# Antibody variants against the PBSX protein XkdR

XkdR is a bacterial protein encoded by the phage-like element PBSX. The site considered here is made mostly of strands and loops, with a little helix, and mixes hydrophobic and charged side chains. The binder is an antibody Fv.

Target sequence: MRLSEAIKHLAVGAVDAESPVELLPAEVVSVSPVEIKLKENSKLIIPEDAIIIPKRMQSGGDDALEPGDRLMTAALTGGQSFFILDKV

Starting design: VH: QVQLVESGGGVVRPGRSLRLSCAASGFTFSSYAMNWVRQAPGKGLEWVAYISHNGALKYYRDSVKGRFTISRDDSKNTLYLQMNSLRTEDTAVYYCARAAPVRVGRVIYTLTMDVWGLGTTVTVSS VL: DIVMTQSPLSLSVTPGEPASISCRSSQSLVDFNGQSLLDWYLQKPGHSPQLLIYLASNRASGVPDRFSGSGSGTEYTLKISRVEAEDVGVYYCMQSYGDSNTFGQGTKLEIK

Computed backbone of the complex, before any changes:
């Protein structure tokens, strides 16, 4: 195996070992501030500073979040941010 | 000094009710999720109920759902457990426990019980 | 519910010797954030439980460094590198992966 092929195998393995996006069902717990819980473990709190809220769902938007709203979220690589995709 | 003190235990017949209280001091009670955990005589620990810091989330072990209600009054720094339709298998020492918030990345874990009370004894017998 | 199985259920140790307690779960306790949702508690005779290890491997404040936790997935271990007389009591693992928490049966540690 050439060195270049060994490097390619290591790089592909590194990408596959990461899970850059996960789709996680959630529910709105509160809206002042916005907090959500994950369906997988409802005692985990995702605070507002970790949530990316579409403008339409922000306070005063056409589809503003309300407590109890069910969501699909995308968890970005490293568990650092949760993007709200839509109500479900 | 962080402290939790339970009260309200006693001896009751099956089918009756009791309300347990847990008085909190030495910390900002409204910032913490809380738990009830019980231990039957000579037996292991058994988680009973959880309430989030703002009271919005409440969870119960299956065997007490519909009979027990966890609640909190942050103005009194007090956690409660209302126990209805008591059964002999509910006989135990009941502990309240504070959930420590642990932040890992953008997630706050409120699962770990870092401070425990002394316990109050509930005996359900005929 | 997630079943937690501890072994051994009872352990008798000469002071200064190591001790090891296992905890096995009926399903993985690893969450989406890569954390193992497994804590260890000690209940000394006549006392309330106290936290030892959280999230599988983190020592709680004030816990001596002779205590260590390890494991992932479905298998977890608590180790005491040199057992002392004050370590006597019942050790419990607890999972927090689901909405319902469950404890292991407990492991009683005694001094020979």
């Amino acid at each position: 195996m050439r060195l270049s092929e060994a490097i390619k195998h290591l790089a592909v393995g590194a990408v596959d070992a990461e899970s850059p996006v996960e789709l996680l069902p959630a529910e709105v717990v509160s809206v002042s501030p916005v907090e959500i819980k994950l369906k997988e473990n409802s005692k985990l709190i995702i605070p507002e500073d970790a949530i990316i809220i579409p403008k339409r769902m922000q306070s005063g938007g056409d589809d503003a979040l309300e407590p109890g709203d069910r969501l699909m979220t995308a968890a970005l690589t490293g568990g650092q941010s949760f993007f709200i995709l839509d109500k479900v | 000094q962080v402290q939790l003190v339970e009260s309200g235990g006693g001896v009751v017949r099956p089918g009756r009710s009791l309300r347990l209280s847990c008085a909190a001091s030495g910390f900002t009670f409204s910032s913490y999720a809380m738990n009830w955990v019980r231990q039957a005589p000579g037996k292991g620990l058994e988680w009973v109920a959880y309430i989030s810091h703002n009271g919005a989330l409440k969870y119960y072990r299956d065997s007490v759902k519909g009979r027990f209600t966890i609640s909190r009054d942050d103005s009194k720094n007090t956690l409660y457990l209302q126990m209805n339709s008591l059964r002999t298998e509910d006989t135990a020492v009941y502990y309240c426990a504070r959930a420590a918030p642990v932040r890992v990345g953008r997630v706050i874990y409120t699962l770990t019980m870092d401070v425990w009370g002394l316990g109050t004894t509930v005996t359900v017998s005929s | 519910d997630i079943v937690m199985t501890q072994s051994p259920l009872s352990l008798s140790v000469t002071p200064g010797e190591p001790a090891s307690i296992s905890c096995r779960s009926s399903q993985s306790l690893v969450d989406f954030n890569g954390q193992s949702l497994l804590d260890w508690y000690l209940q000394k005779p006549g006392h309330s439980p106290q936290l030892l290890i959280y999230l599988a491997s983190n020592r709680a404040s004030g816990v001596p460094d002779r205590f260590s936790g390890s494991g992932s997935g479905t298998e977890y271990t608590l180790k005491i590198s040199r057992v002392e007389a004050e370590d006597v009591g019942v050790y419990y693992c607890m999972q927090s992966y689901g909405d319902s928490n469950t404890f292991g049966q407990g492991t009683k540690l005694e001094i020979k």

Residues are numbered sequentially along each chain, not by an antibody scheme. All structures and outcomes below are predictions from models, and none has been tested in the laboratory. Each variant is built on the best design so far and compared with it.

1. What does heavy-chain p.Asn54Gly do in CDR-H2? The variant ranks about the same, and the edit is not kept. Asparagine only brushes target Val29, Ser30 and Glu35, while glycine makes no lasting contact, suggesting that this side chain contributes little here.

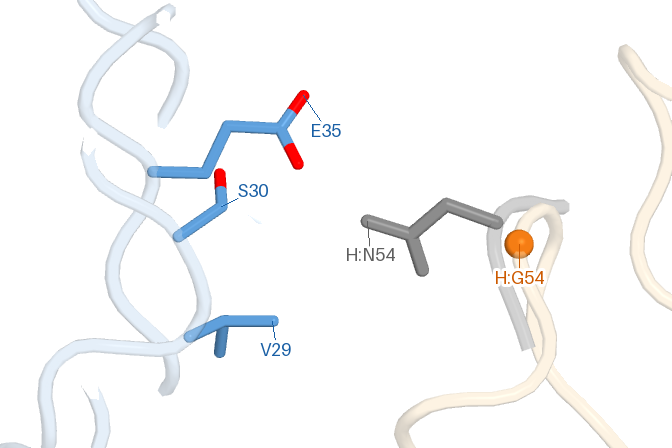
Heavy-chain p.Asn54Gly near target Val29, Ser30 and Glu35, with the old side chain in gray, the new residue in orange and the target residues in blue. Throughout, dashed lines are the polar contacts of just the one model drawn; the description keeps to bonds found in a majority of the models.

2. How does heavy-chain p.Asn54Ile fare at the same spot? Predicted binding is essentially unchanged, so asparagine stays. The hydrophobic isoleucine merely grazes target Val29 and Ser30. The position seems too peripheral for either substitution to matter.

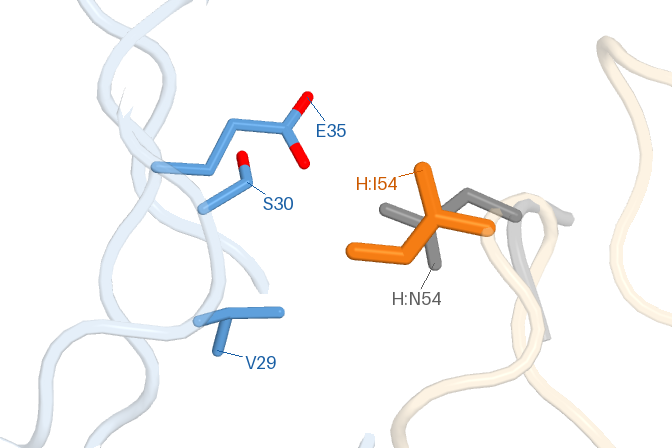
Heavy-chain p.Asn54Ile beside target Val29, Ser30 and Glu35.

3. What happens when heavy-chain p.Arg106His in CDR-H3 joins light-chain p.Asn33Thr in CDR-L1? The ranking holds level, and neither is kept. Histidine lies against target Ala50 and Gln80 as arginine does, but lacks its hydrogen bonds to the Asp49 and Gln80 backbone. Threonine, like asparagine, only skims target Gly78. Light-chain backbone bonds to target Asn41 also disappear, at no evident net cost.

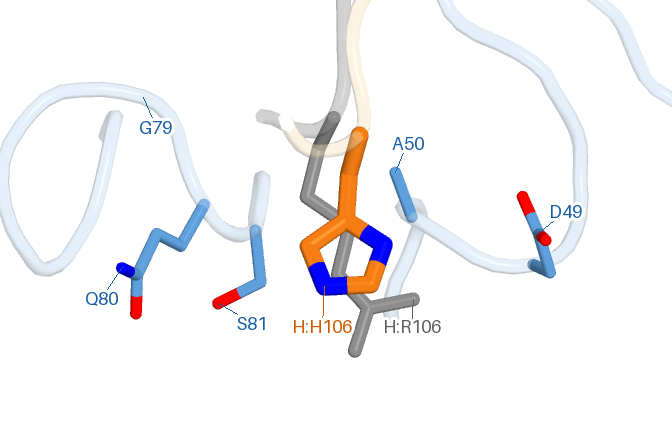
Heavy-chain p.Arg106His with target Asp49, Ala50 and Gln80.

4. What about heavy-chain p.Arg106Gly alone? It is predicted to bind far better and becomes the best design so far. Arginine's contacts with target Asp49, Ala50 and Gln80 give way to a hydrogen bond between the backbones of glycine and target Gly79. Elsewhere, heavy-chain His53 gains a hydrogen bond to target Glu35. Small, flexible glycine probably lets CDR-H3 settle against the target in a way that arginine and histidine cannot.

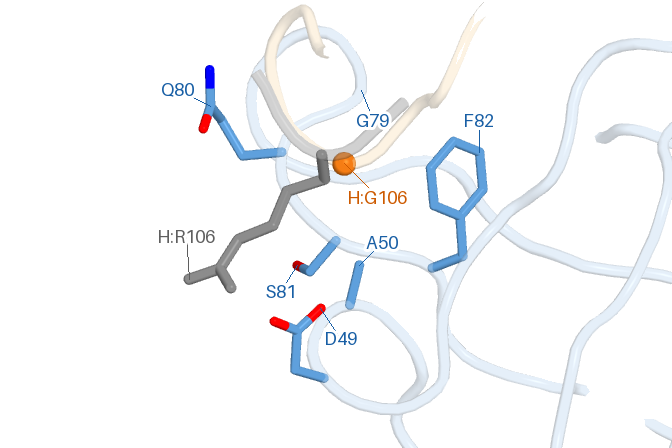
Heavy-chain p.Arg106Gly with target Asp49, Ala50, Gly79 and Gln80.

5. Does light-chain p.Tyr97Leu in CDR-L3 change anything? It is expected neither to help nor to hurt, and is set aside. Tyrosine's hydrogen bond and packing with target Glu40 vanish, while the backbone bond to target Asn41 survives. Light-chain Phe32 now meets Glu40, perhaps compensating, and heavy-chain Tyr59 loses a hydrogen bond to target Ser42. The aromatic ring at position 97 appears dispensable.

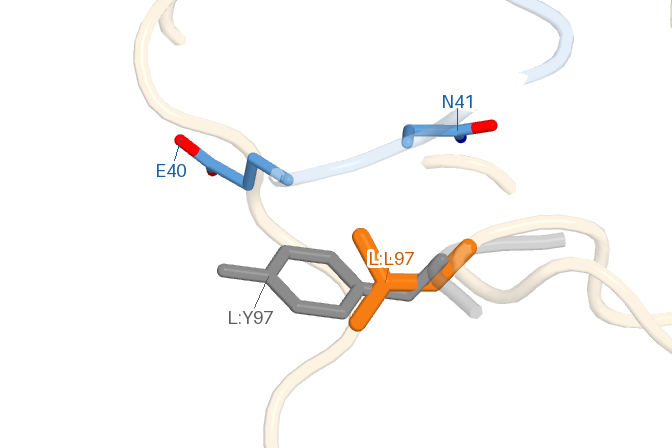
Light-chain p.Tyr97Leu next to target Glu40 and Asn41.

6. How do heavy-chain p.Val104Ser and p.Val107Tyr perform together in CDR-H3? They rank far lower and are dropped. Position 104 makes no persistent contact with either side chain. Val107 rests on a hydrophobic patch of target Leu44, Ile46 and Phe82. Tyrosine also reaches target Gly79, while CDR-L3 loses backbone bonds to target Asn41 and Lys43. The larger ring may displace the binder, though this pair cannot separate the edits.

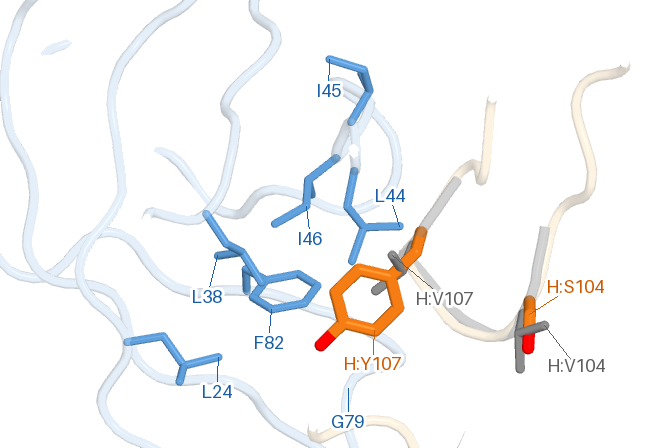
Heavy-chain p.Val104Ser and p.Val107Tyr with target Leu44, Ile46, Gly79 and Phe82.

7. What follows from heavy-chain p.Arg103Asn, also in CDR-H3? It is predicted to destabilize the complex severely, so arginine stays. Arginine forms a salt bridge with target Asp49, whereas the shorter, neutral asparagine finds no regular partner. The bond between heavy-chain Gly106 and target Gly79 goes too, and a new backbone bond from light-chain Phe32 to target Glu40 evidently cannot compensate. The charge pair likely anchors the loop.

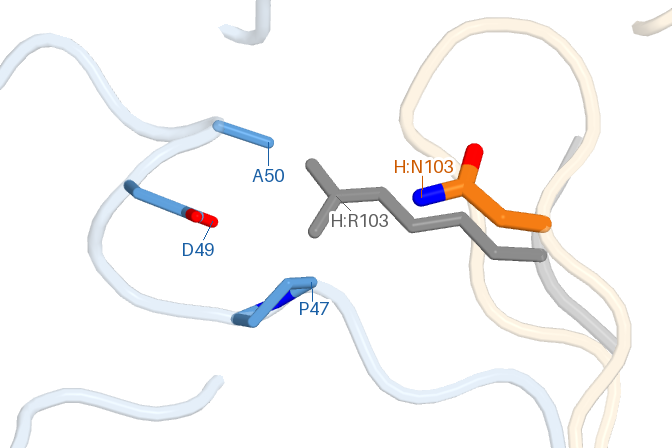
Heavy-chain p.Arg103Asn near target Pro47, Asp49 and Ala50.

8. Where does heavy-chain p.Gly106Ile rank when paired with light-chain p.Asp31Tyr in CDR-L1? It ranks much lower, and neither edit is kept. Isoleucine trades glycine's backbone bond to target Gly79 for packing against Ala50, Gln80 and Phe82, and heavy-chain Val107 loses touch with that phenylalanine. Tyrosine presses on target Leu38, Asn41 and Leu44, where aspartate only brushes Glu40 and Leu44. Crowding at 106 would fit the earlier variants, but either edit could be responsible.

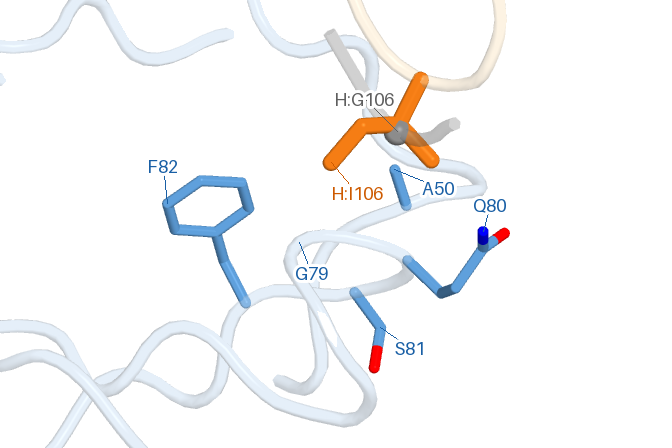
Heavy-chain p.Gly106Ile among target Ala50, Gly79, Gln80 and Phe82.

9. What does heavy-chain p.Val107Tyr do by itself? It underperforms badly in silico, so valine stays. Tyrosine retains valine's hydrophobic partners and adds a hydrogen bond to the target Gly79 backbone, but light-chain Ser96 and Tyr97 lose their backbone bonds to target Asn41. Variant 3 tolerates that same loss, so a poor fit of the bulky ring is the likelier cause. This edit is enough to account for variant 6.

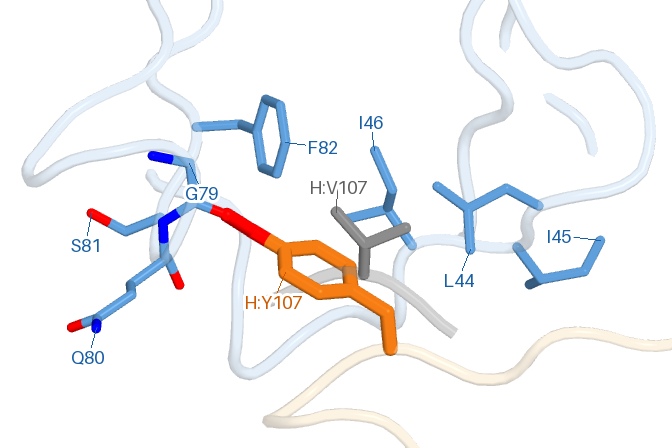
Heavy-chain p.Val107Tyr against target Leu44, Ile46, Gly79 and Phe82.

10. How does heavy-chain p.Tyr59Arg in CDR-H2 combine with heavy-chain p.Val107Leu? The pair is predicted to bind far worse and is discarded. Tyr59 hydrogen-bonds to target Lys37 and Ser42 and lies against Ser42 and Lys43. Arginine keeps the Ser42 bond but puts a positive charge beside Lys37. Leucine at 107 holds target Ile46 and Phe82 while losing Leu44. Charge repulsion and altered packing may both contribute.

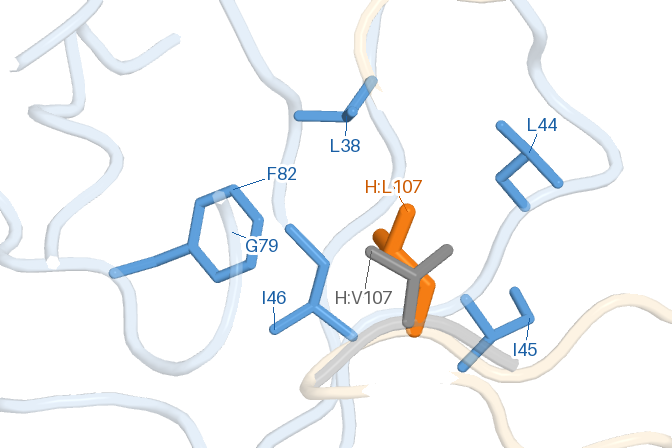
Heavy-chain p.Val107Leu with target Leu44, Ile46 and Phe82.

11. What comes of light-chain p.Tyr97Thr and p.Asn101Ser, both in CDR-L3? The variant ranks higher, and both edits are carried forward. Threonine gives up tyrosine's contacts with target Glu40 but keeps the backbone bond to Asn41, and serine hydrogen-bonds to target Lys43 as asparagine does. A new bond links the backbones of heavy-chain Thr110 and target Lys43. Smaller side chains may allow a closer fit, although neither edit can be credited alone.

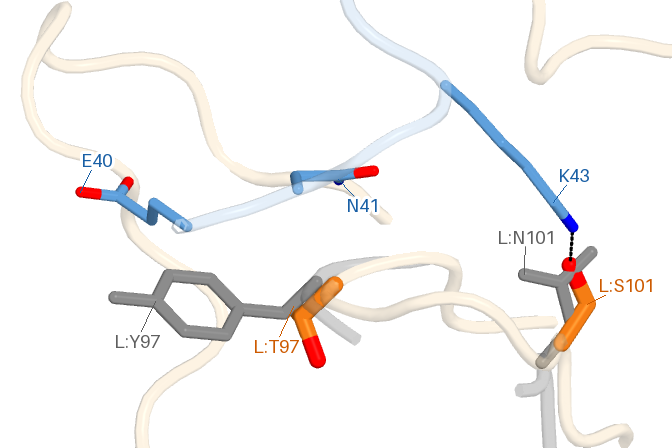
Light-chain p.Tyr97Thr and p.Asn101Ser beside target Glu40, Asn41 and Lys43.

12. Does the neighboring light-chain p.Ser100Gly make a difference? It performs about equally in silico and is not adopted. Serine and glycine both make only glancing contact with target Lys43. The newly gained backbone pairing of heavy-chain Thr110 with that lysine disappears, which cautions against explaining variant 11 by that bond alone.

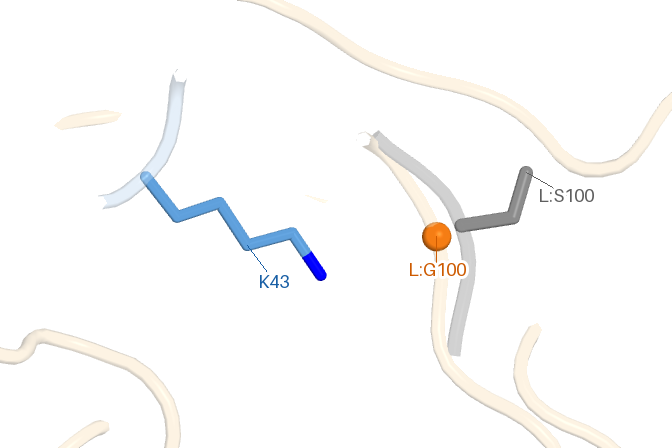
Light-chain p.Ser100Gly near target Lys43.

13. What is the effect of heavy-chain p.Gly106Val with p.Thr110Lys in the same loop? Together they are expected to hurt greatly, and both are dropped. Valine contacts target Ala50, Gly79 and Phe82 without glycine's backbone bond, and heavy-chain Val107 again loses Phe82. Lysine pairs with the target Lys43 backbone and leans on Ile45, but lacks threonine's side-chain hydrogen bond. The resemblance to variant 8 points to bulk at 106, though neither variant isolates it.

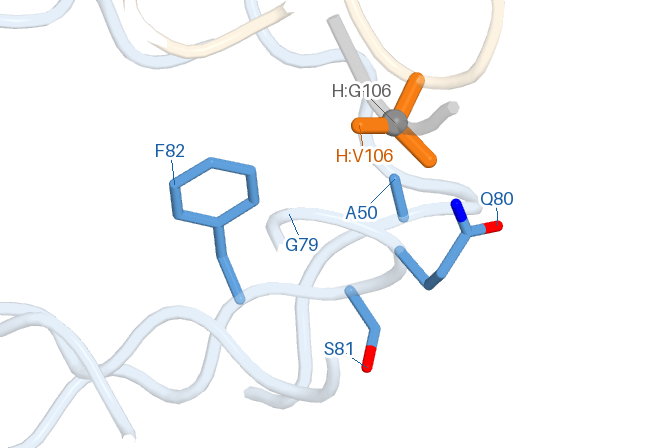
Heavy-chain p.Gly106Val with target Ala50, Gly79 and Phe82.

14. How does light-chain p.Asn33His fare in CDR-L1? Its rank is about the same, so asparagine remains. Histidine turns a faint contact with target Gly78 and Gly79 into a hydrogen bond to the Gly78 backbone. At the rim of an interface, such a bond may do little more than replace one to water.

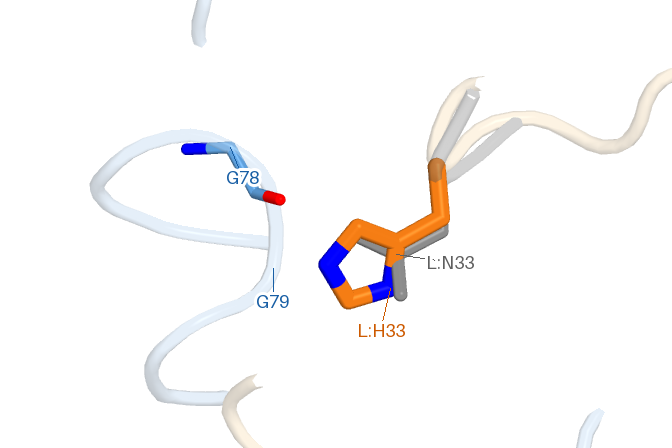
Light-chain p.Asn33His beside target Gly78 and Gly79.

15. What happens with heavy-chain p.Leu111Asn in CDR-H3 and light-chain p.Phe32Tyr in CDR-L1? The variant is predicted to bind better and becomes the best design so far. Asparagine largely gives up leucine's packing against target Lys43 and Leu44, while tyrosine keeps phenylalanine's place on target Leu24, Leu38 and Phe82. Among the surrounding shifts, heavy-chain Asn54 bonds to target Glu35 and light-chain Asp31 settles on target Leu44, but heavy-chain Val107 loses target Ile46. These mixed changes do not clearly explain the gain or assign it to either edit.

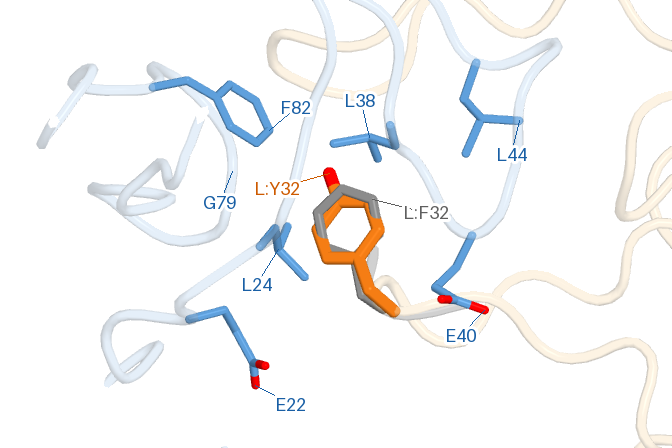
Light-chain p.Phe32Tyr with target Leu24, Leu38 and Phe82.

16. What does light-chain p.Ser101Trp do in CDR-L3? It is predicted to destabilize the complex strongly and is rejected. Tryptophan lies against target Lys43 in place of serine's hydrogen bond. Nearby bonds rearrange, and heavy-chain Asn54 loses target Glu35. Since asparagine and serine both bond to this lysine, the position seems to suit a small polar side chain.

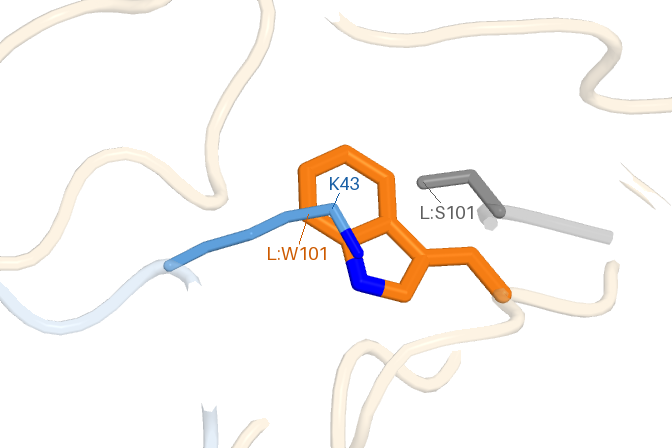
Light-chain p.Ser101Trp next to target Lys43.

17. How do heavy-chain p.Asn111His and light-chain p.Ser100Gln perform as a pair? Predicted binding hardly moves, and neither is kept. Old and new residues at both positions only graze target Lys43, and histidine loses asparagine's faint contact with target Leu44. Such loosely engaged positions appear to have room for larger polar groups.

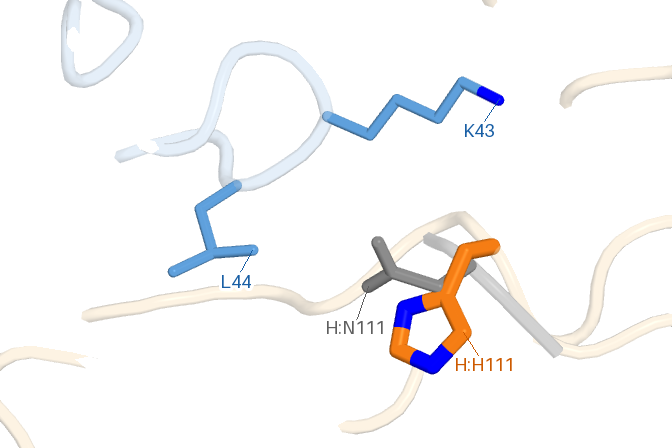
Heavy-chain p.Asn111His near target Lys43 and Leu44.

18. What about heavy-chain p.Ile108Val in CDR-H3? It ranks about level, so isoleucine stays. Both residues pair their backbone with that of target Ile45 and rest against target Pro47. Valine has the same branching near the backbone, and the missing carbon apparently adds little.

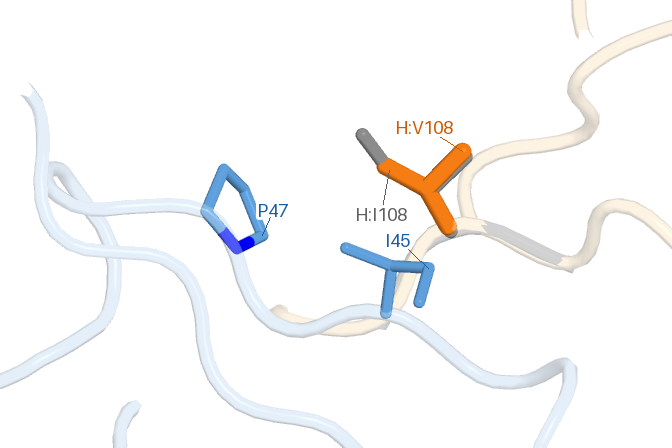
Heavy-chain p.Ile108Val with target Ile45 and Pro47.

The overall best is variant 15, which carries heavy-chain p.Arg106Gly and p.Leu111Asn with light-chain p.Phe32Tyr, p.Tyr97Thr and p.Asn101Ser. It is predicted to bind far better than the starting design, and its interface is modelled with confidence.

Final design: VH: QVQLVESGGGVVRPGRSLRLSCAASGFTFSSYAMNWVRQAPGKGLEWVAYISHNGALKYYRDSVKGRFTISRDDSKNTLYLQMNSLRTEDTAVYYCARAAPVRVGGVIYTNTMDVWGLGTTVTVSS VL: DIVMTQSPLSLSVTPGEPASISCRSSQSLVDYNGQSLLDWYLQKPGHSPQLLIYLASNRASGVPDRFSGSGSGTEYTLKISRVEAEDVGVYYCMQSTGDSSTFGQGTKLEIK

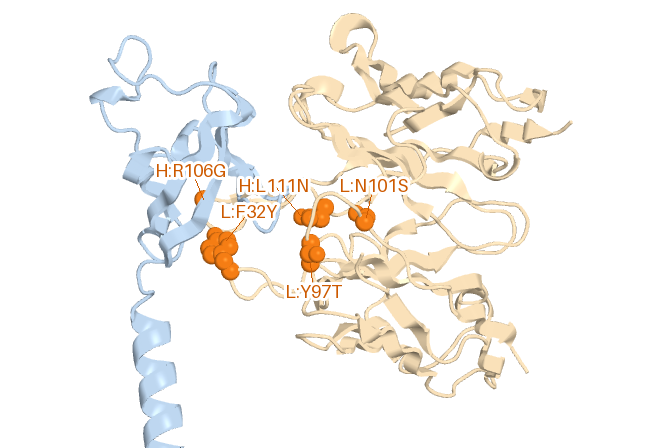
The whole final complex, with the target in pale blue, the binder in pale orange and the side chains that differ from the start as orange spheres.

Against XkdR, the predictions favor a closely fitting CDR-H3. On the heavy chain, that means a positive Arg103 facing target Asp49, glycine at 106 against target Gly79, and a compact, hydrophobic Val107 on target Leu44 and Phe82. Isoleucine or valine at heavy-chain 108 pairs with the backbone of target Ile45, as heavy-chain Thr110 does with target Lys43. Around this loop, the favored design has an uncharged heavy-chain Tyr59 beside target Lys37, an aromatic ring at light-chain 32 on target Leu24, Leu38 and Phe82, and a small polar residue at light-chain 101 for target Lys43. Light-chain 97 holds target Asn41 through its backbone and needs no ring.

The predictions argue against removing the charge at heavy-chain 103 or placing large aromatics at heavy-chain 107 or light-chain 101. Bulk at heavy-chain 106 is also disfavored, as is, less certainly, a positive charge near target Lys37. The substitutions tried at heavy-chain 54 and light-chain 33 and 100 make little difference. On this surface, added bulk does not improve predicted binding by itself, and small side chains that leave room for backbone hydrogen bonds tend to fare best.